# Tuning a minibinder against a DUF5615 protein

The starting design is a helical minibinder of 89 residues that lays its first and third helices against its target, a DUF5615 domain-containing protein from a Verrucomicrobiota bacterium.

Target sequence: MNLLDEQMRADQRELLRRWGIPVRQIGRDIAPSGIQDAEIIPFLHTLKRPTLFTHDEGFFDADFAHSHYCLVWLDTRDIEAALYVRRFLKHPRSNTQAKRLGTVARVHPGGVHFWPRHHAALQKIGWSESR

Starting design: MYAAAMRFVLEFVRRRYPSHPEEVEEAAEALRRLQRLFDELGDDEAFERAMAELVELMQEIRRLEGEEEKRRHLRGFIRVLREQVAALA

Structure prediction before any mutation:
């Protein structure tokens, strides 16, 4: 399940849907409006294999990693969010739910910085296709 | 293993019940014990069921306005936590 933070722009949500990428938005399609940051990770545990996309850098923390979900901090402009969500979901390292689970990622114009669950070292990849 | 989720539940309780520090500490103790039991058990499905119950309680508080109503809800929250601990012990 691909989740968008409540703050995600409507035009970006609709662009993802137009591209055939199924998404649900917190406070619109799932969960109550006004959910607090402290409620989000507990809420993810109630879902099946969720990936959360948020502009909140507070989710980019290796201590938040868990095999039940993927956390993605979109370190991009709000008007570019849909483009980078699609790039992340299509990248060979993250293009299935199984590959995403346990990952905390920063997505930015230069690529992806991420921790696998309980991993000591931050890993970095570019947007070019690679194995 | 389950520390992030339990830390956020505790943070939520502390933020929503600032006038009830003794009951908040009761909830904190139960959450720490629950975390230890789940860390020993390692059963993700049991943890997800327990967390779903706690999330339901967290969502209910959004409709509460009065301090007595909140305190009553916090006692219910503590009861659920203690029941979950008892089920695992």
């Amino acid at each position: 399940m691909n989740l968008l933070d409540e703050q995600m722009r409507a035009d970006q949500r609709e662009l993802l849907r137009r591209w055939g990428i199924p998404v649900r938005q917190i406070g619109r399609d799932i969960a109550p409006s006004g959910i607090q940051d402290a409620e989000i990770i507990p809420f993810l545990h109630t879902l099946k294999r969720p990936t959360l996309f948020t502009h909140d850098e507070g989710f980019f923390d290796a201590d938040f990693a868990h095999s039940h979900y993927c956390l993605v901090w979109l370190d991009t402009r709000d008007i570019e969010a849909a483009l980078y969500v699609r790039r992340f979901l299509k990248h060979p390292r993250s293009n299935t739910q199984a590959k995403r689970l346990g990952t905390v990622a920063r997505v930015h114009p230069g690529g992806v910085h991420f921790w696998p669950r309980h991993h000591a070292a931050l890993q970095k990849i570019g947007w070019s296709e690679s194995r | 293993m389950y520390a992030a989720a339990m830390r956020f539940v505790l943070e939520f309780v502390r933020r929503r019940y600032p006038s009830h520090p003794e009951e908040v500490e009761e909830a904190a103790e139960a959450l720490r014990r629950l975390q230890r039991l789940f860390d020993e058990l390692g059963d993700d499905e049991a943890f997800e069921r327990a967390m779903a119950e706690l999330v339901e309680l967290m969502q209910e508080i959004r409709r509460l306005e009065g301090e007595e109503e909140k305190r009553r809800h916090l006692r219910g929250f503590i009861r659920v936590l203690r029941e979950q601990v008892a089920a695992l012990a």

Every structure and outcome here is a computed prediction, untested by experiment.

The binder's Phe8, Val9, Met51, Val55 and Met58 surround Pro42, which lies in a target helix. To one side, binder Arg62 pairs with target Glu39. To the other, binder Phe47 and Glu48 meet target His45 and His68, respectively. Each candidate makes one mutation in the incumbent, the best design so far, and is compared with it.

## 1. D44N

Binder Asp44, in helix 3, has no steady contact with the target. How does D44N affect affinity?

Predicted affinity decreases, so Asp44 stays. The candidate cannot be placed on the target with confidence. Asparagine keeps the shape but removes the negative charge, so charge may matter here, although the contacts do not explain the loss.

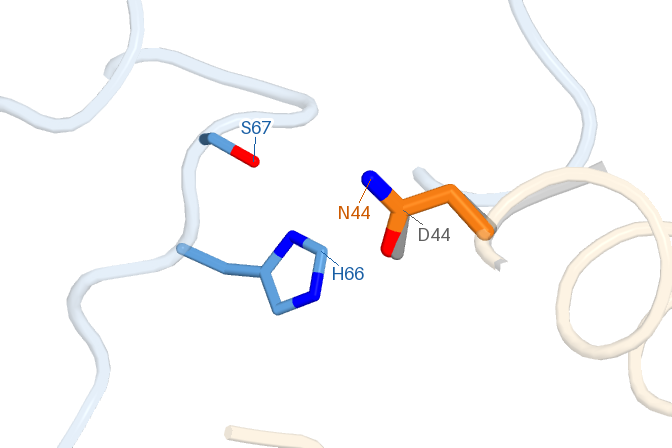
D44N is shown near target His66 and Ser67, with the old side chain gray, the new one orange and target residues blue. Dashes in these pictures mark polar contacts in a single prediction; the text goes by what most predictions agree on, which may be fewer bonds.

## 2. F8M

Binder Phe8, in helix 1, rests in a hydrophobic patch formed by target Ala38, Ile41, Pro42 and Phe64. Is binding lost with F8M?

No, predicted binding improves greatly, and this candidate becomes the incumbent. Met8 touches the same residues, while binder Glu48 stops resting against target His68. A flexible methionine probably fits the contours of the patch better than a rigid ring while keeping it covered.

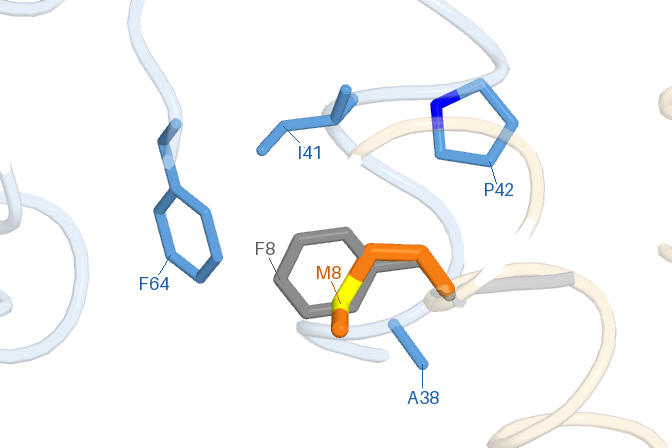
F8M is shown with target Ala38, Ile41, Pro42 and Phe64.

## 3. A5P

Binder Ala5, in helix 1, only grazes target Ile41, Pro42 and His45. Should A5P be avoided?

Yes, modelled binding drops sharply. Pro5 leans on target His45, and binder Glu48 and Met58 gain contacts with target His68 and Pro42, respectively. Proline lacks a backbone amide hydrogen and restricts the chain's geometry, so it may distort the start of the helix that carries Met8.

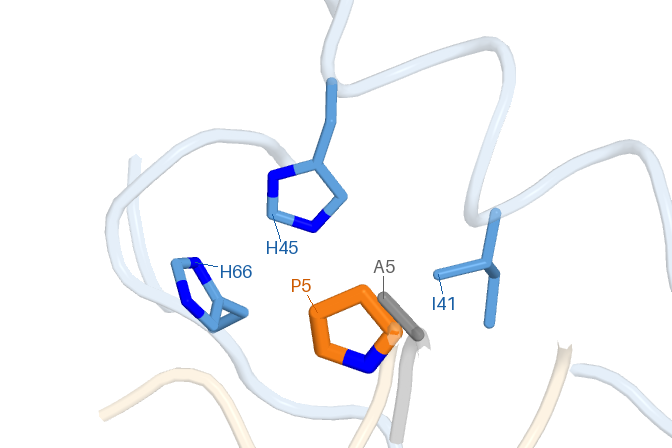
A5P is shown with target Ile41, His45 and His66.

## 4. E48L

In the incumbent, Glu48 of helix 3 lies against target Thr46. What does E48L do to affinity?

Computed affinity falls steeply, and no reliable bound arrangement emerges. Leucine replaces a charged group with pure hydrocarbon, which may suit this polar part of the target poorly.

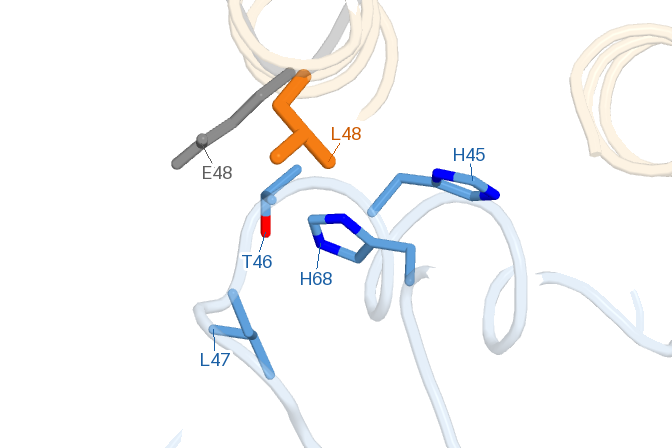
E48L, laid onto the earlier design's pose, is shown with target His45, Thr46, Leu47 and His68.

## 5. R62V

Binder Arg62, in helix 3, forms a salt bridge with target Glu39 and a hydrogen bond to the backbone of target Gly34. Is binding lost with R62V?

Yes, predicted binding declines severely, and the binder's placement becomes uncertain. Valine is short, uncharged and unable to form side-chain hydrogen bonds, so it presumably gives up both links.

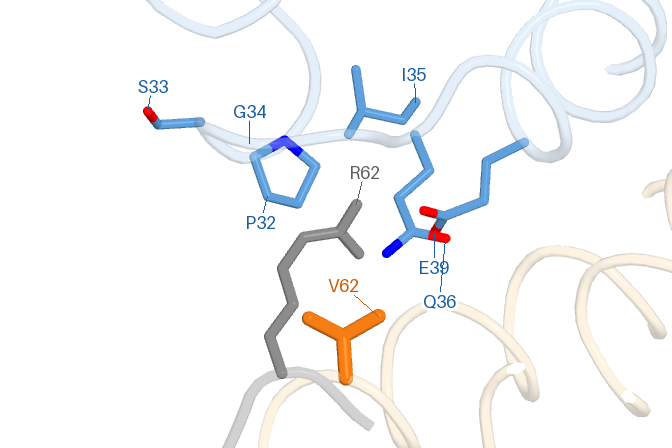
R62V is shown with the target loop from Pro32 to Gln36 and with target Glu39.

## 6. V55S

Binder Val55, in helix 3, nestles among target Pro42, Phe43 and Thr46. Should V55S be avoided?

Yes, binding is expected to be far weaker, and the candidate has no dependable position on the target. Serine probably covers less of the proline and phenylalanine rings, and burying its hydroxyl between nonpolar surfaces would be costly.

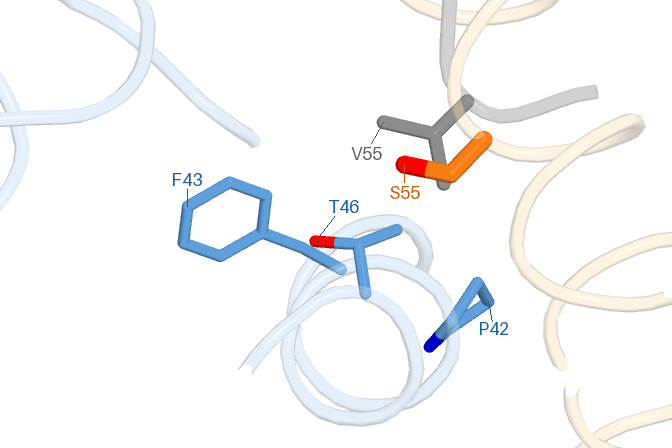
V55S is shown with target Pro42, Phe43 and Thr46.

## 7. E48Y

The incumbent still has Glu48 against target Thr46. What is the effect of E48Y on affinity?

Predicted affinity decreases greatly, with no trustworthy complex to inspect. Tyrosine has a hydroxyl, but most of it is a large ring. Together with the leucine result, this suggests that bulky, mostly hydrophobic side chains fit badly here.

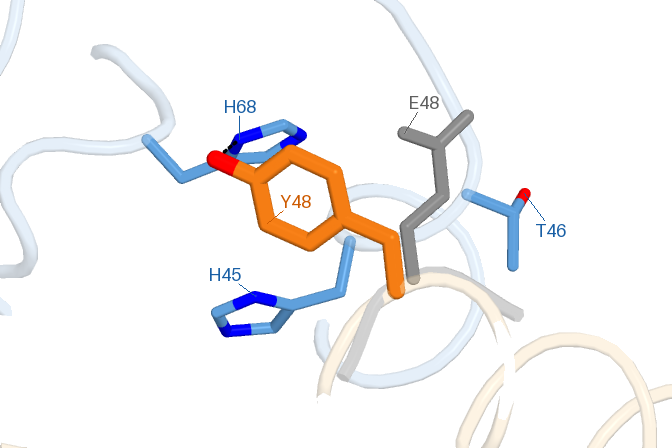
E48Y is shown with target His45, Thr46 and His68.

## 8. F47H

Binder Phe47, in helix 3, sits against target His45. Does F47H cost binding?

Yes, modelled binding declines. His47 touches target His68 instead of His45. Binder Glu48 gains a salt bridge with target Lys48, and binder Ala52 meets target Thr46. These additions apparently do not make up for losing the larger, nonpolar ring beside His45.

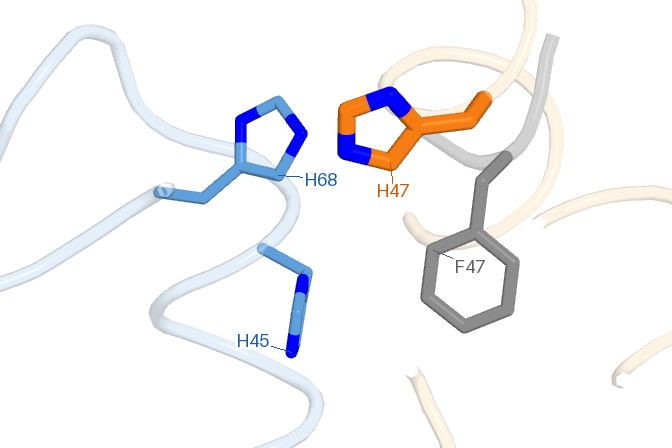
F47H is shown with target His45 and His68.

## 9. M58F

Binder Met58, in helix 3, lies along target Glu39. Is M58F a mutation to avoid?

Yes, computed binding drops a long way, and the binder finds no convincing placement. A rigid ring may crowd a space that methionine can bend to fit. The preference resembles that at position 8, where methionine also ranks well above phenylalanine.

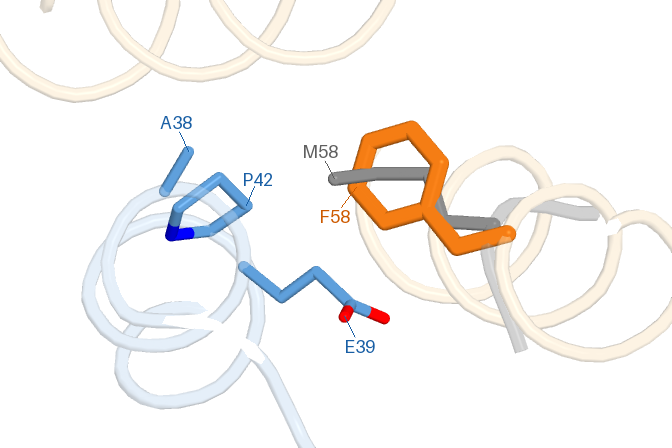
M58F is shown with target Ala38, Glu39 and Pro42.

## 10. A5S

Binder Ala5 remains in light contact with target Ile41, Pro42 and His45. How does affinity respond to A5S?

Predicted affinity decreases. Ser5 and binder Glu48 both gain hydrogen bonds to target His45, and Glu48 also reaches target His68. However, binder Tyr2 loses its contact with target His66, as does binder Gln59 with target Pro32. The new bonds may shift the binder unfavorably, and alanine also supports a helix better than either serine or proline.

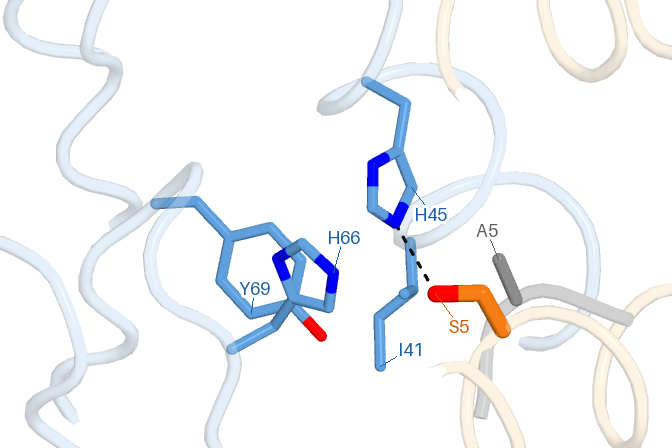
A5S is shown with target Ile41, His45, His66 and Tyr69.

## 11. R62Q

Binder Arg62 engages both the Gly34 backbone and the Glu39 side chain of the target. Is binding lost with R62Q?

Yes, binding is predicted to decline. Gln62 keeps the hydrogen bond to Gly34 but cannot form the salt bridge. Since valine, which can offer neither, suffers a larger loss, both interactions probably contribute.

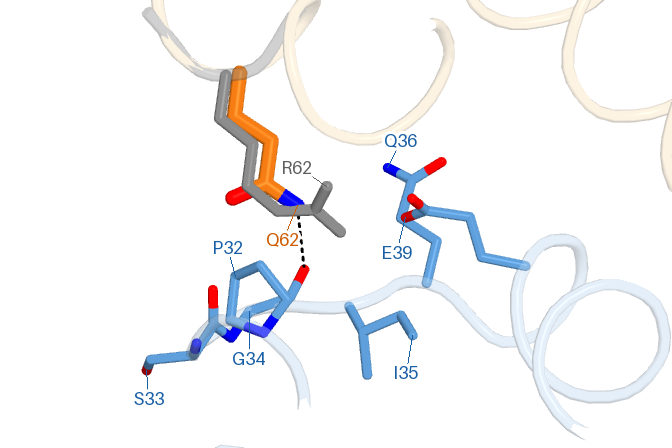
R62Q is shown with target Pro32 through Gln36 and Glu39.

## 12. E48T

The incumbent, still carrying only F8M, touches target Thr46 through Glu48. Should E48T be avoided?

No, it boosts predicted binding, and F8M/E48T becomes the incumbent. Thr48 keeps the Thr46 contact and forms a hydrogen bond to the backbone of target His45, while binder Asp44 gains one to target His68. Threonine's short side chain seems to hold a hydroxyl at a distance that suits the target backbone, which glutamate, leucine and tyrosine do not.

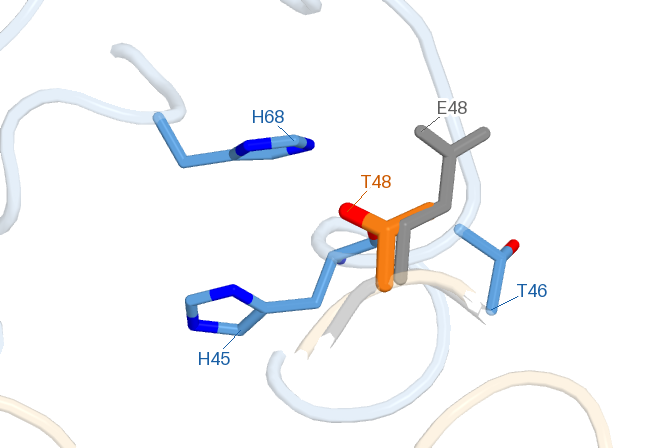
E48T is shown with target His45, Thr46 and His68.

## 13. Y2N

Binder Tyr2, in the loop before helix 1, leans on target His45 and His66. What does Y2N do to affinity?

There is no discernible effect on computed affinity, and the incumbent keeps Tyr2. Asn2 replaces the ring's contacts with a hydrogen bond to target His66, apparently an even trade.

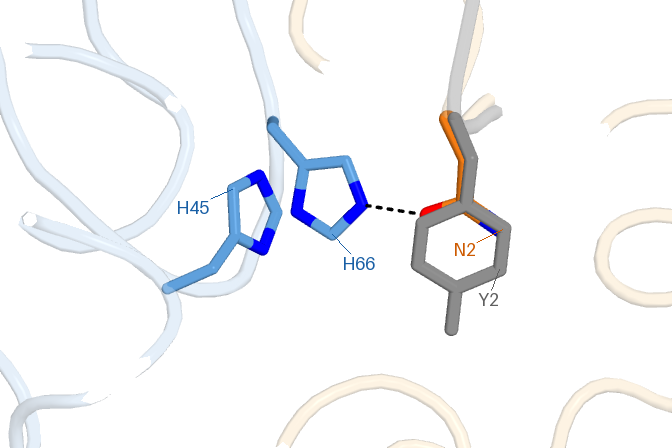
Y2N is shown with target His45 and His66.

## 14. T48K

Binder Thr48 hydrogen-bonds to the backbone of target His45 and touches target Thr46. Is binding lost with T48K?

Yes, modelled binding declines. The binder's new lysine still meets Thr46, but the backbone hydrogen bond is gone. Like glutamate, lysine is polar but probably too long and mobile to do threonine's job.

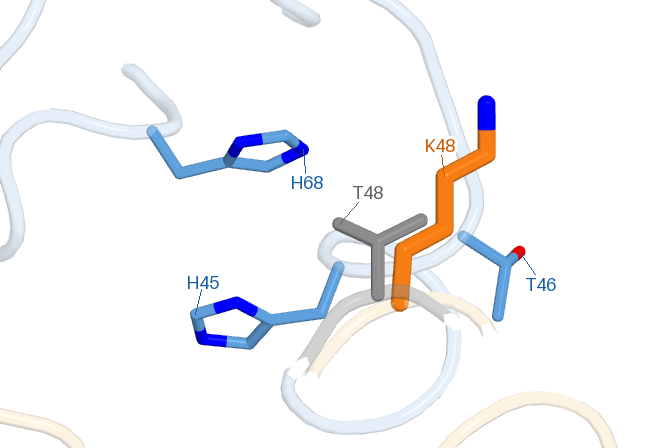
T48K is shown with target His45, Thr46 and His68.

## 15. M1S

Binder Met1, at the tip of the opening loop, uses its backbone to hydrogen-bond to target His66. Should M1S be avoided?

No, predicted binding strengthens, making M1S/F8M/E48T the incumbent. Ser1 merely brushes His66 and the hydrogen bond disappears, so the contacts do not explain the gain. A small polar residue may simply suit the chain's end better than methionine.

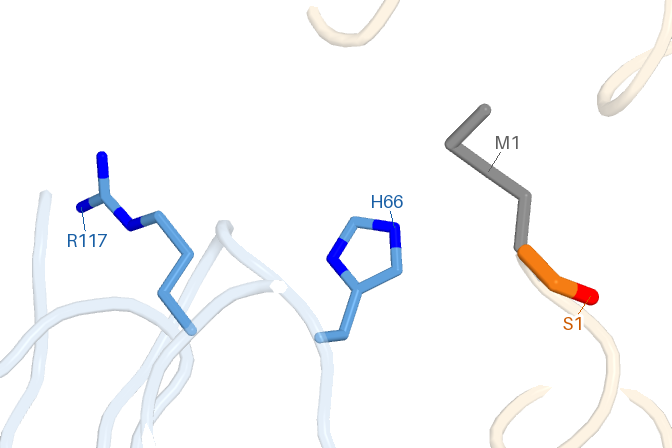
M1S is shown with target His66 and Arg117.

## 16. T48L

In the new incumbent, Thr48 retains its bond to the target His45 backbone and its contact with target Thr46. How does T48L affect affinity?

Expected affinity decreases sharply. Leu48 touches Thr46 but has no hydroxyl for the hydrogen bond, and a new backbone bond from binder Ser1 to target His66 does not compensate. Leucine fares badly in place of both glutamate and threonine, which suggests that polarity matters at this position.

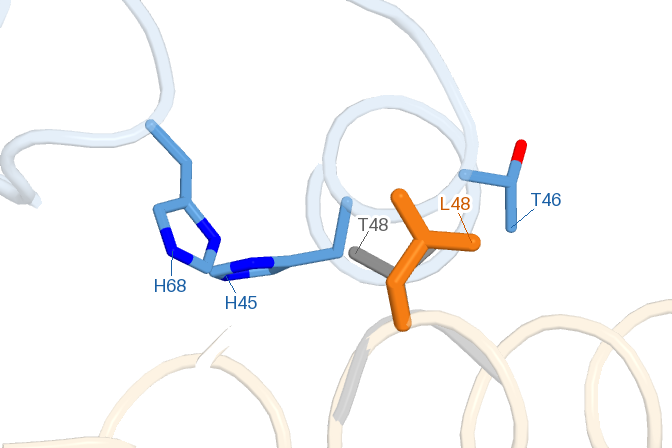
T48L is shown with target His45, Thr46 and His68.

## 17. S1N

Binder Ser1 makes only glancing contact with target His66. Is binding lost with S1N?

No, predicted binding is preserved, and without a clear gain the incumbent stays. Asn1 restores the backbone hydrogen bond to His66. Methionine makes that bond too, so the ranking seems to follow side-chain polarity or size more than the bond itself.

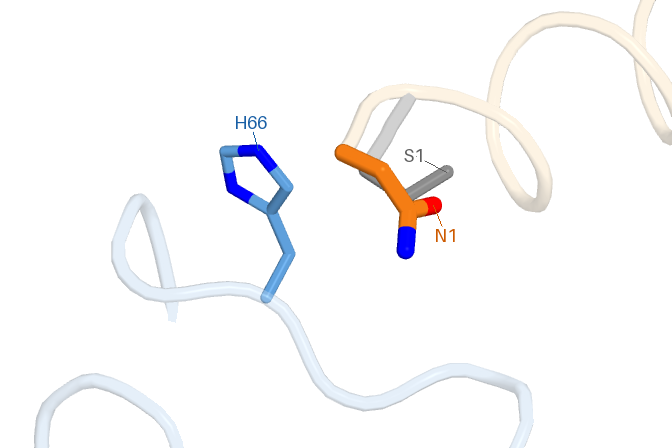
S1N is shown with target His66.

## What the target wants from a binder

The best design overall is M1S/F8M/E48T. It has a confidently modelled interface and is predicted to bind far better than the start.

Final design: SYAAAMRMVLEFVRRRYPSHPEEVEEAAEALRRLQRLFDELGDDEAFTRAMAELVELMQEIRRLEGEEEKRRHLRGFIRVLREQVAALA

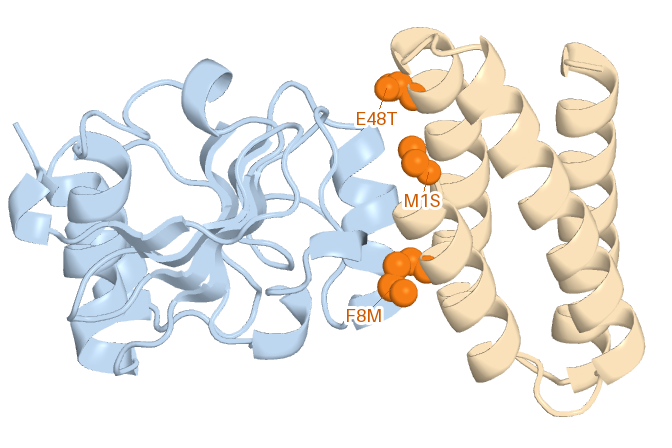
The final complex is shown with the target pale blue, the binder pale orange and the side chains that differ from the start as orange spheres.

The predictions favor a closely fitted hydrophobic center around target Pro42. That means flexible methionines at binder positions 8 and 58 and a nonpolar valine at 55. Binder Val9 and Met51 complete this center, although no candidate tests them. Nearby, the preferred binder residues are a small, helix-friendly alanine at 5 and a phenylalanine at 47 against target His45.

On either side, the predictions favor polar groups with suitable reach. Binder Arg62 is long and positive enough to engage both target Glu39 and the Gly34 backbone, while the short Thr48 bonds to the backbone of target His45. Aspartate is preferred to asparagine at binder position 44, which ends up bonded to target His68. The binder's opening loop is more forgiving, accepting serine or asparagine at 1 and tyrosine or asparagine at 2.

The largest predicted penalties mark what to avoid in the binder: phenylalanine at 8 or 58, proline at 5, serine at 55, leucine or tyrosine at 48, and valine at 62.